Target, a Knr4/Smi1-like domain-containing protein from Bacteroides: MTYKDFASRAMQQDKRNIFSASDKMPDRVPQSLCAFYKECNPVDVEINTEKYGVIRFYGIDELYRLCEEYYFYPKNVFIFATCNGDPFFMGEDNQIYTSLESEYRPEKVADNFTVFLESCFV

Starting binder, a nanobody: QVQLVESGGGLVQPGRSLRLSCAASGYSGTFIRMAWYRQAPGKQRELVASITDRGNTKYADSVKGRFTISRDNGKNTVYLQMNSLKPEDTAVYYCNVGGGRYWGQGTQVTVSS

In silico complex, binder last:
Amino acid sequence: MTYKDFASRAMQQDKRNIFSASDKMPDRVPQSLCAFYKECNPVDVEINTEKYGVIRFYGIDELYRLCEEYYFYPKNVFIFATCNGDPFFMGEDNQIYTSLESEYRPEKVADNFTVFLESCFV
Amino acid sequence: QVQLVESGGGLVQPGRSLRLSCAASGYSGTFIRMAWYRQAPGKQRELVASITDRGNTKYADSVKGRFTISRDNGKNTVYLQMNSLKPEDTAVYYCNVGGGRYWGQGTQVTVSS
Repeated sequence: MTYKDFASRAMQQDKRNIFSASDKMPDRVPQSLCAFYKECNPVDVEINTEKYGVIRFYGIDELYRLCEEYYFYPKNVFIFATCNGDPFFMGEDNQIYTSLESEYRPEKVADNFTVFLESCFV
Repeated sequence: QVQLVESGGGLVQPGRSLRLSCAASGYSGTFIRMAWYRQAPGKQRELVASITDRGNTKYADSVKGRFTISRDNGKNTVYLQMNSLKPEDTAVYYCNVGGGRYWGQGTQVTVSS
């Protein structure tokens, strides 16, 4: 699944989902995710998933909210989404994890970001 | 800076209702998530309900169907409508925002005949 395929399927599920190209790239964005935000910055995106529930993706201009809300998480993880307040994040190993909003207890959910995106539509 | 003002607690008979409110001030944005926790004497603080800025909710099993959380994003205010109250709901109820960073001082709810 390409990033454009992901965005297309998200917009088909709900026409209110909005993606945009972005030239902005904060230093905190992992190198492996730069293409995603350049091509498909998730300006206003929620995805109904069977596996996780409703996942909200945060765009470049919203990433600071995640840093503020989850200040007690380790600094070396990159939080990019939430499900009902529980964050989803990329570790230093480029694997995808989730944890509880109130307690850092990471649980692996995908080997990489592309697999995670595919899992949102299974 | 951020201040949380809770109200609506009190003493009520079983089966009655209460509505808690918590207004957050000193923050210009919108919190991603606002929540109510409670702590009974001798017990750990537990999540009662939470609501995101998009209206997604989560409830403890013990309060589902009886409690309703809501929020007014324009006022940074969260509400807890508590119906069909039971003695087991007796606790200090705490408002929480900012991922556990900001807590109210708590409001006592006592359900007793």

Numbering runs sequentially along each chain, not by an antibody scheme. All structures and outcomes here are computed, and none has been tested experimentally.

The site spans helix, strand and loops. It mixes acidic target residues (D44, E46, E68, E69, D86, E101) with basic R56 and R65 and several aromatics. The starting binder lays I32 against target Y58, R65, L66 and E69, while its CDR2 loop supplies salt bridges.

## Variant 1: R54K

Does R54K make the binder stick better? No, predicted binding stays roughly where it was.

Binder R54 forms salt bridges with target D44 and E46. Lysine keeps only the D44 bridge but eases a close approach to the like-charged target R56, so the effects may cancel. R54 stays.

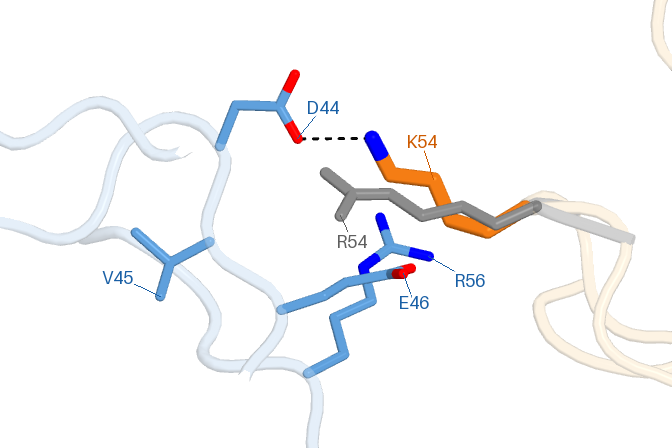
R54K beside target D44, E46 and R56, with the old side chain gray, the new one orange and target residues blue. Here and below, any dashes link polar atoms that lie close in one sampled model; the text counts only contacts that most of the models share.

## Variant 2: N56R

Would N56R give a stronger or a weaker candidate? Stronger, the prediction suggests.

This CDR2 asparagine only grazes target E46, V54 and N84. Arginine reaches E46 for a salt bridge and rests against V54, so both length and charge probably help. N56R is carried forward.

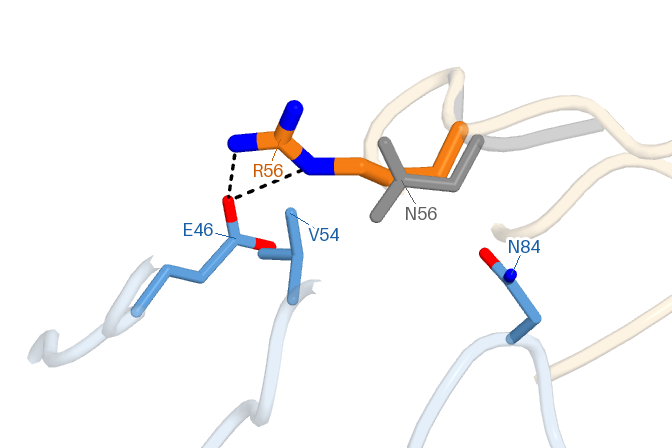
N56R with target E46, V54 and N84.

## Variant 3: G29N and G99K

Would G29N with G99K bind less well than the best design so far? No, it is predicted to bind better.

Neither glycine makes much contact. Now N29 in CDR1 hydrogen-bonds to target E68. K99 in CDR3 lies against target Y70 and P87, pairs with D86, and hydrogen-bonds to the backbone of target S99, L100 and E101. The binder also shifts, and neither substitution can take sole credit. Both are kept.

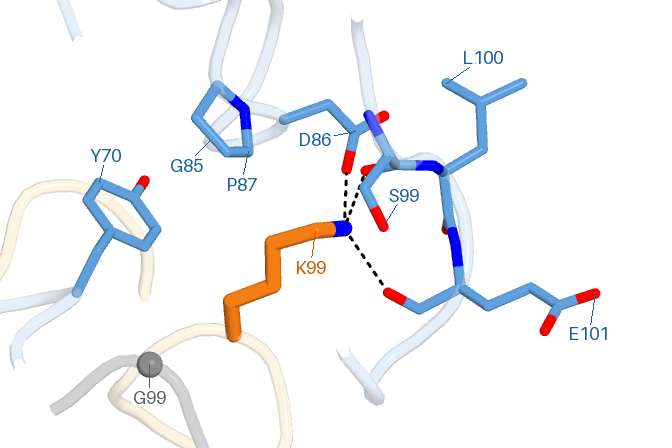
G99K among target Y70, D86, P87 and S99 to E101.

## Variant 4: R56L

Does the R56L variant lose affinity? Yes, predicted affinity falls.

Leucine still touches target V54 but cannot replace arginine's salt bridge to E46. Hydrophobic contact alone seems a poor exchange, so the binder keeps R56.

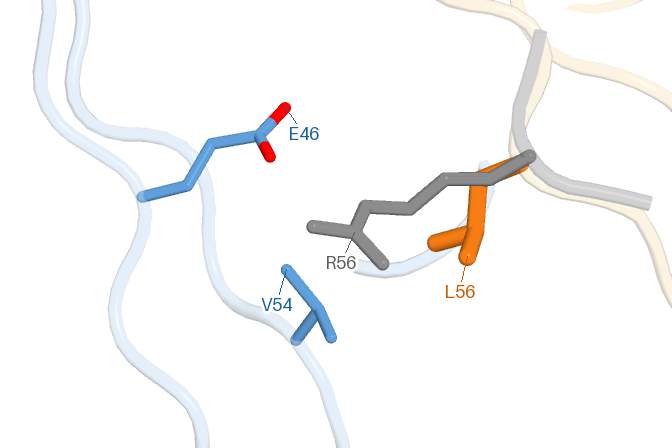
R56L with target E46 and V54.

## Variant 5: S50G and G100N

What do S50G and G100N together do to complex formation? It is predicted to be strongly disfavoured.

Binder S50 only brushes target N84, as binder G100 does target S102. The variant cannot be placed reliably, and those faint contacts do not reveal which substitution hurts. Both are dropped.

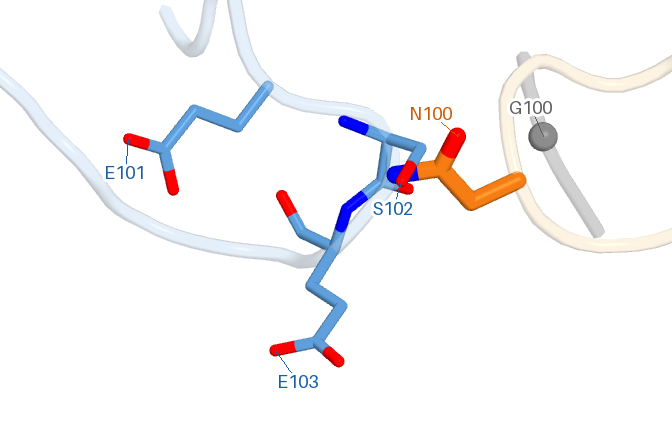
G100N overlaid on the earlier pose, near target E101, S102 and E103.

## Variant 6: Y27K and K99R

Do Y27K and K99R improve binding? No, predicted binding is far worse.

Binder position 27 swaps a hydrogen bond to the target E69 backbone for a salt bridge with E68. Arginine at 99 pairs with target E69 and E101, giving up lysine's D86 bridge and backbone bonds as the binder shifts. The new salt bridges apparently do not compensate, though either substitution could be responsible.

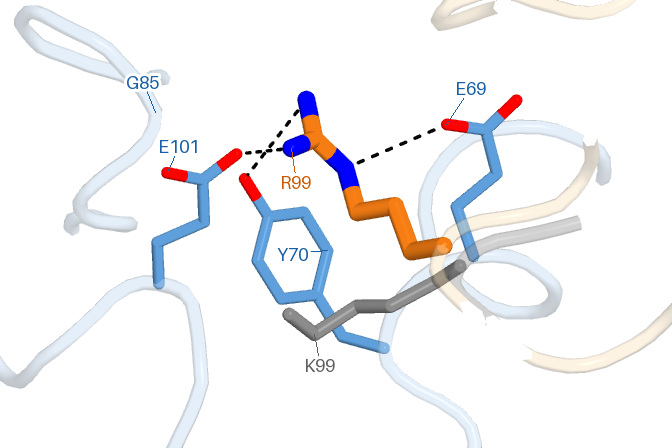
K99R near target E69, Y70 and E101, with the old binder overlaid on the new pose.

## Variant 7: D53T

Is D53T a stronger or a weaker candidate? Much weaker, by prediction.

Binder D53 in CDR2 bridges target R56 and R65. Neutral threonine cannot balance those charges, which may explain why no dependable binding arrangement emerges.

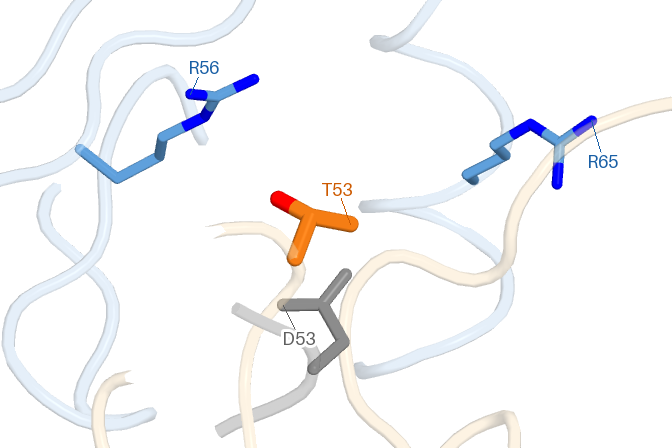
D53T with target R56 and R65.

## Variant 8: K99V

Would K99V bind less well than the best design so far? Yes, it is expected to bind far less well.

Lysine's links to target D86 and the loop backbone vanish. In a shifted complex, valine sits against target Y58, L66, E69 and Y70, and binder Y27, N29 and R33 lose hydrogen bonds. A short nonpolar branch seems unable to stand in for lysine's charged tip.

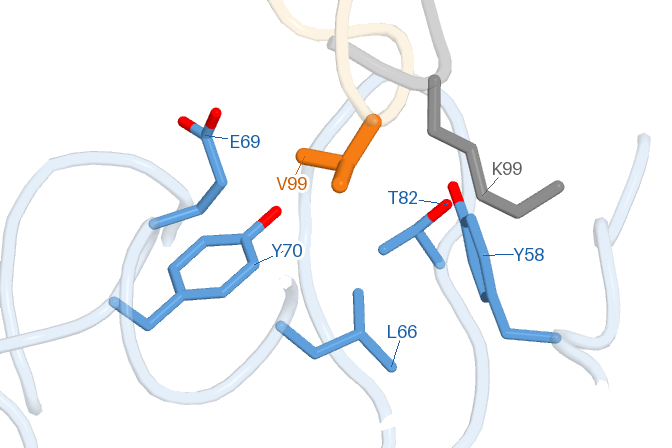
K99V near target Y58, L66, E69 and Y70, with the old binder overlaid on the new pose.

## Variant 9: R56I

Does R56I cost affinity? Yes, the computed loss is large.

Like leucine, isoleucine keeps contact with target V54 and forfeits the E46 bridge. Binder Y27 also loses its bond to the target E69 backbone, though the contacts do not clearly explain why isoleucine fares worse than leucine.

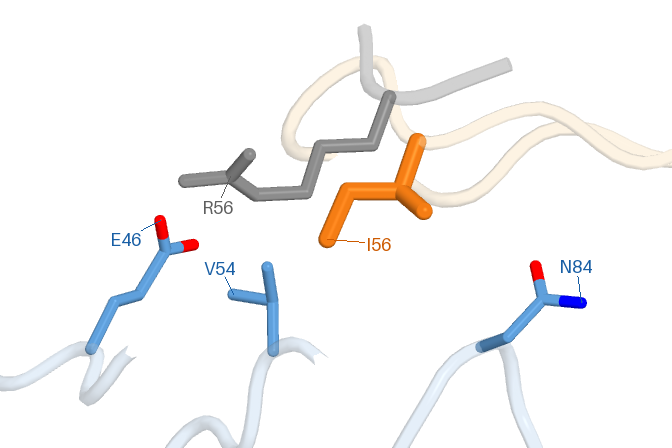
R56I with target E46, V54 and N84.

## Variant 10: N29I

How does N29I affect complex formation? It is predicted to become much less favourable.

Isoleucine's side chain cannot reproduce asparagine's hydrogen bond to target E68, and the binder's placement becomes uncertain. This charged patch may prefer a polar partner.

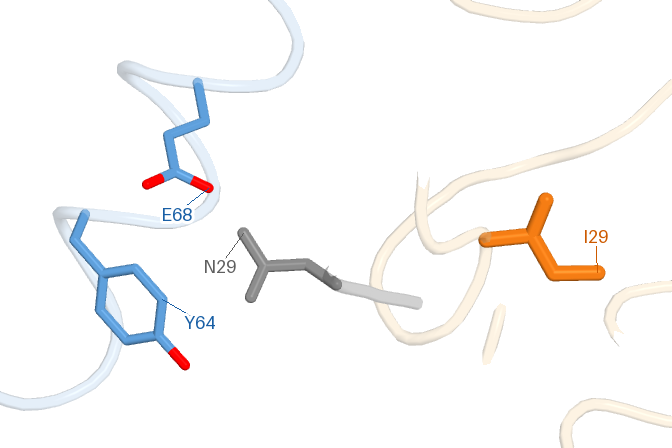
N29I overlaid on the earlier pose, near target Y64 and E68.

## Variant 11: D53M

Does D53M help the binder stick? No, modelled binding is far worse.

Methionine, like threonine, yields no trustworthy complex. Their shapes differ, so the likely common cause is losing the negative charge that pairs with target R56 and R65.

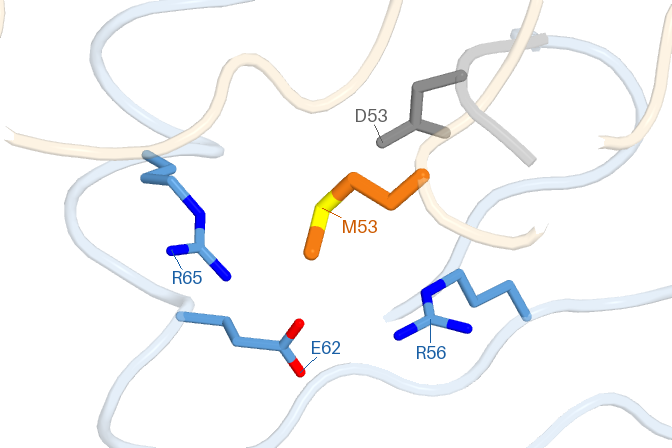
D53M with target R56, E62 and R65.

## Variant 12: K99P

Would K99P strengthen or weaken the candidate? It is predicted to weaken it greatly.

No reliable pose is found. Proline lacks the amine that engages target D86 and the nearby backbone, and its ring may also distort CDR3.

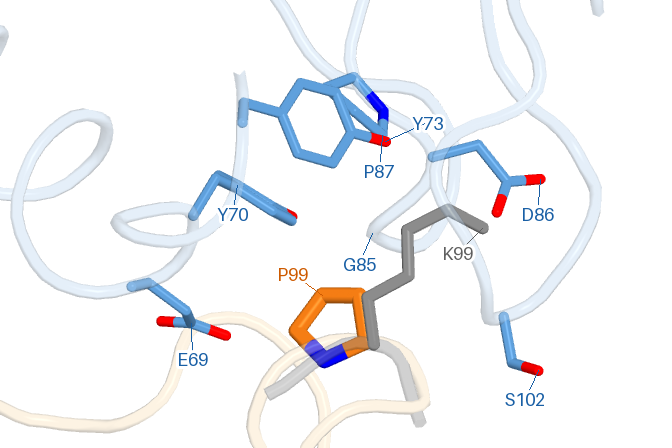
K99P overlaid on the earlier pose, near target Y70, D86 and P87.

## Variant 13: N29Y and K99G

Would N29Y with K99G bind less well than the best design so far? Yes, less well in the prediction.

Tyrosine leans on target Y64 and E68 without asparagine's hydrogen bond. Glycine gives up lysine's network around target D86, while binder R33 gains a salt bridge to target E101, perhaps softening the loss. The two substitutions' effects cannot be separated.

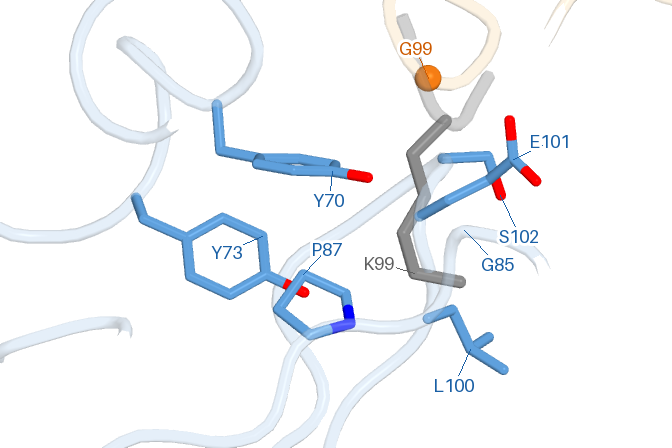
K99G with target Y70, P87, L100 and E101.

## Variant 14: R33E

Does the R33E variant lose affinity? Yes, predicted affinity drops sharply.

Binder R33 in CDR1 lies along target N84 and G85, hydrogen-bonding to the N84 backbone. With glutamate, no convincing complex forms, possibly because it brings negative charge near target D86.

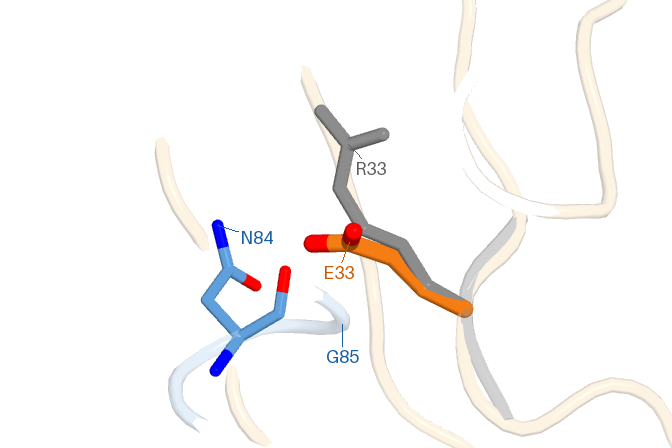
R33E overlaid on the earlier pose, near target N84 and G85.

## Variant 15: R54A

What happens to complex formation with R54A? It is predicted to be heavily disfavoured.

Alanine cannot bridge to target D44 or E46, and the binder finds no clear placement. Since lysine is tolerated, a long, positive side chain appears to be what matters.

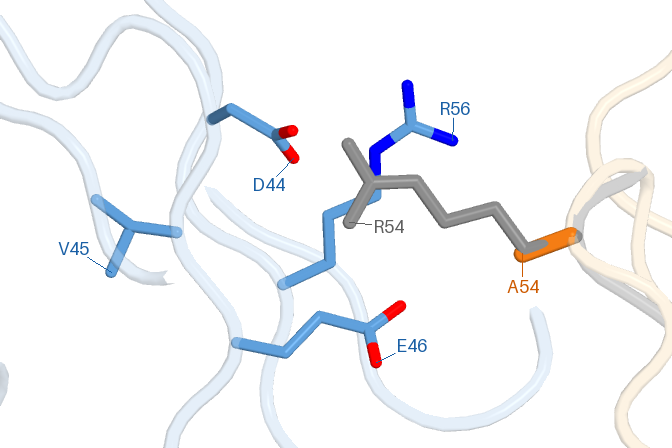
R54A overlaid on the earlier pose, near target D44, E46 and R56.

## Variant 16: R101S

Does R101S make the binder stick better? Yes, predicted binding improves greatly.

Binder R101 in CDR3 contacts target Y71 and F72, with a hydrogen bond to Y71. Serine instead hydrogen-bonds to the backbone of E69, Y71 and F72. Binder I32 also gains packing against target R65 and L66, suggesting that the smaller residue allows a snugger fit. R101S joins the best design so far.

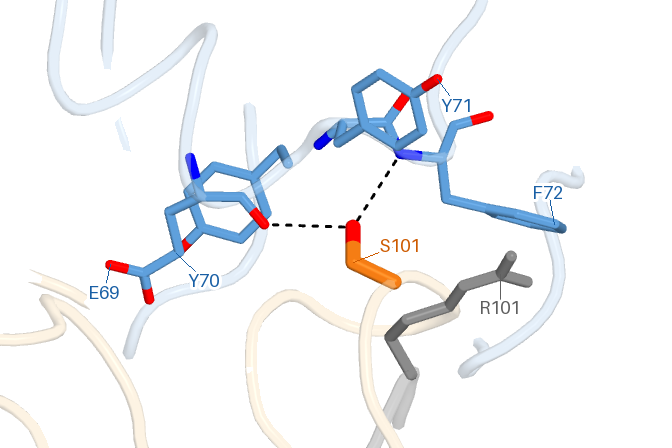
R101S with target E69, Y70, Y71 and F72.

## Variant 17: R33Q

Is R33Q a stronger or a weaker candidate? Weaker, the prediction indicates.

In the best design so far, R33 pairs with target D86 and bonds to the N84 backbone. Glutamine loses both interactions but still touches G85. Together with R33E, this suggests a preference for positive charge, and R33 stays.

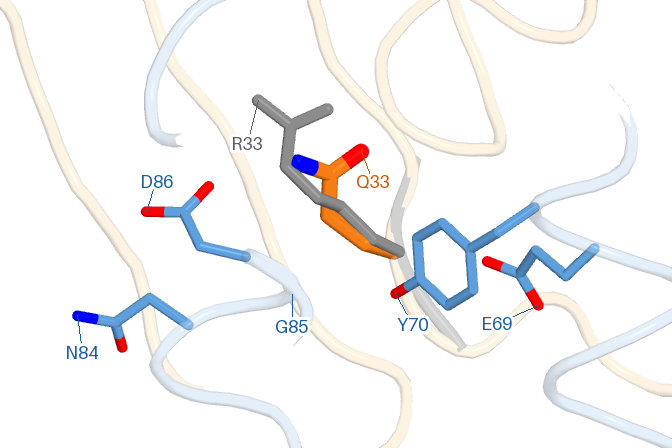
R33Q with target E69, N84, G85 and D86.

## Variant 18: F31V

Would F31V bind less well than the best design so far? Yes, far less well as modelled.

Binder F31 in CDR1 rests against target E69, which valine scarcely reaches. Binder Y27 and G100 also lose hydrogen bonds to the target, so the ring may help position the binding loops.

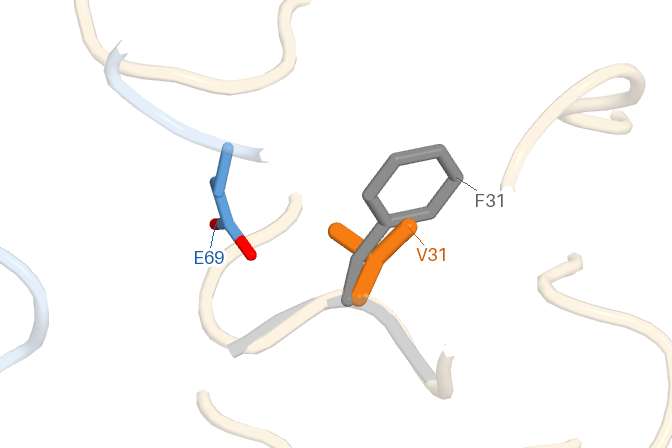
F31V beside target E69.

## Variant 19: N29D

Does N29D give up affinity? No, predicted affinity is about the same.

Aspartate trades the hydrogen bond to target E68 for one to Y64 and a salt bridge with R65, while binder Y27 loses its bond to the target E69 backbone. The exchange seems even, and N29 stays.

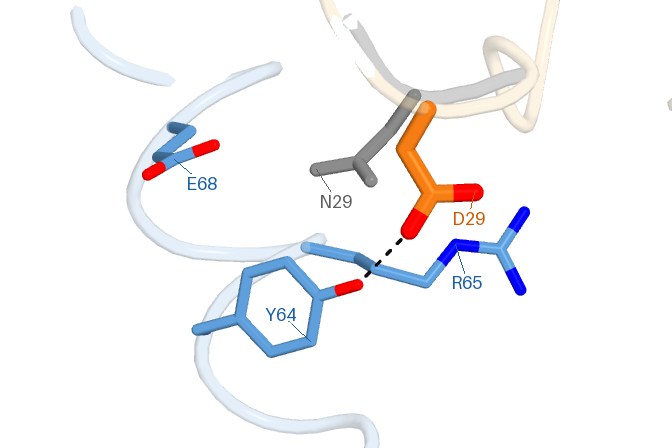
N29D with target Y64, R65 and E68.

## The resulting design

The best design overall is variant 16, carrying G29N, N56R, G99K and R101S. It is predicted to bind far better than the start, with a confidently modelled interface.

Its sequence: QVQLVESGGGLVQPGRSLRLSCAASGYSNTFIRMAWYRQAPGKQRELVASITDRGRTKYADSVKGRFTISRDNGKNTVYLQMNSLKPEDTAVYYCNVGKGSYWGQGTQVTVSS

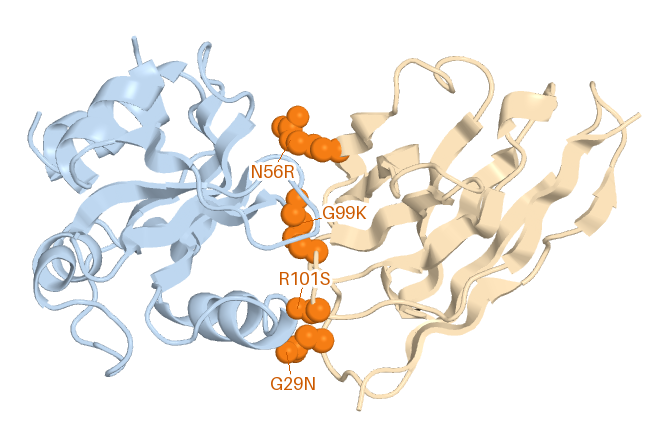
The final complex, with the target pale blue, the binder pale orange and the substituted side chains as orange spheres.

## What this target wants

In CDR2, the predictions favour matched charges: binder D53 against target R56 and R65, arginine or lysine at 54 against target D44, and arginine at 56 against target E46.

In CDR1, they favour asparagine or aspartate at 29, phenylalanine over valine at 31, and arginine at 33 near target N84 and D86. Binder I32 supplies hydrophobic packing, though it is never varied. In CDR3, they favour lysine at 99, reaching target D86 and the loop backbone, and a small serine at 101 that bonds to the target backbone around Y71.

The predictions argue against removing the charges at binder positions 33, 53, 54 and 56, placing isoleucine at 29, or putting valine or proline at 99.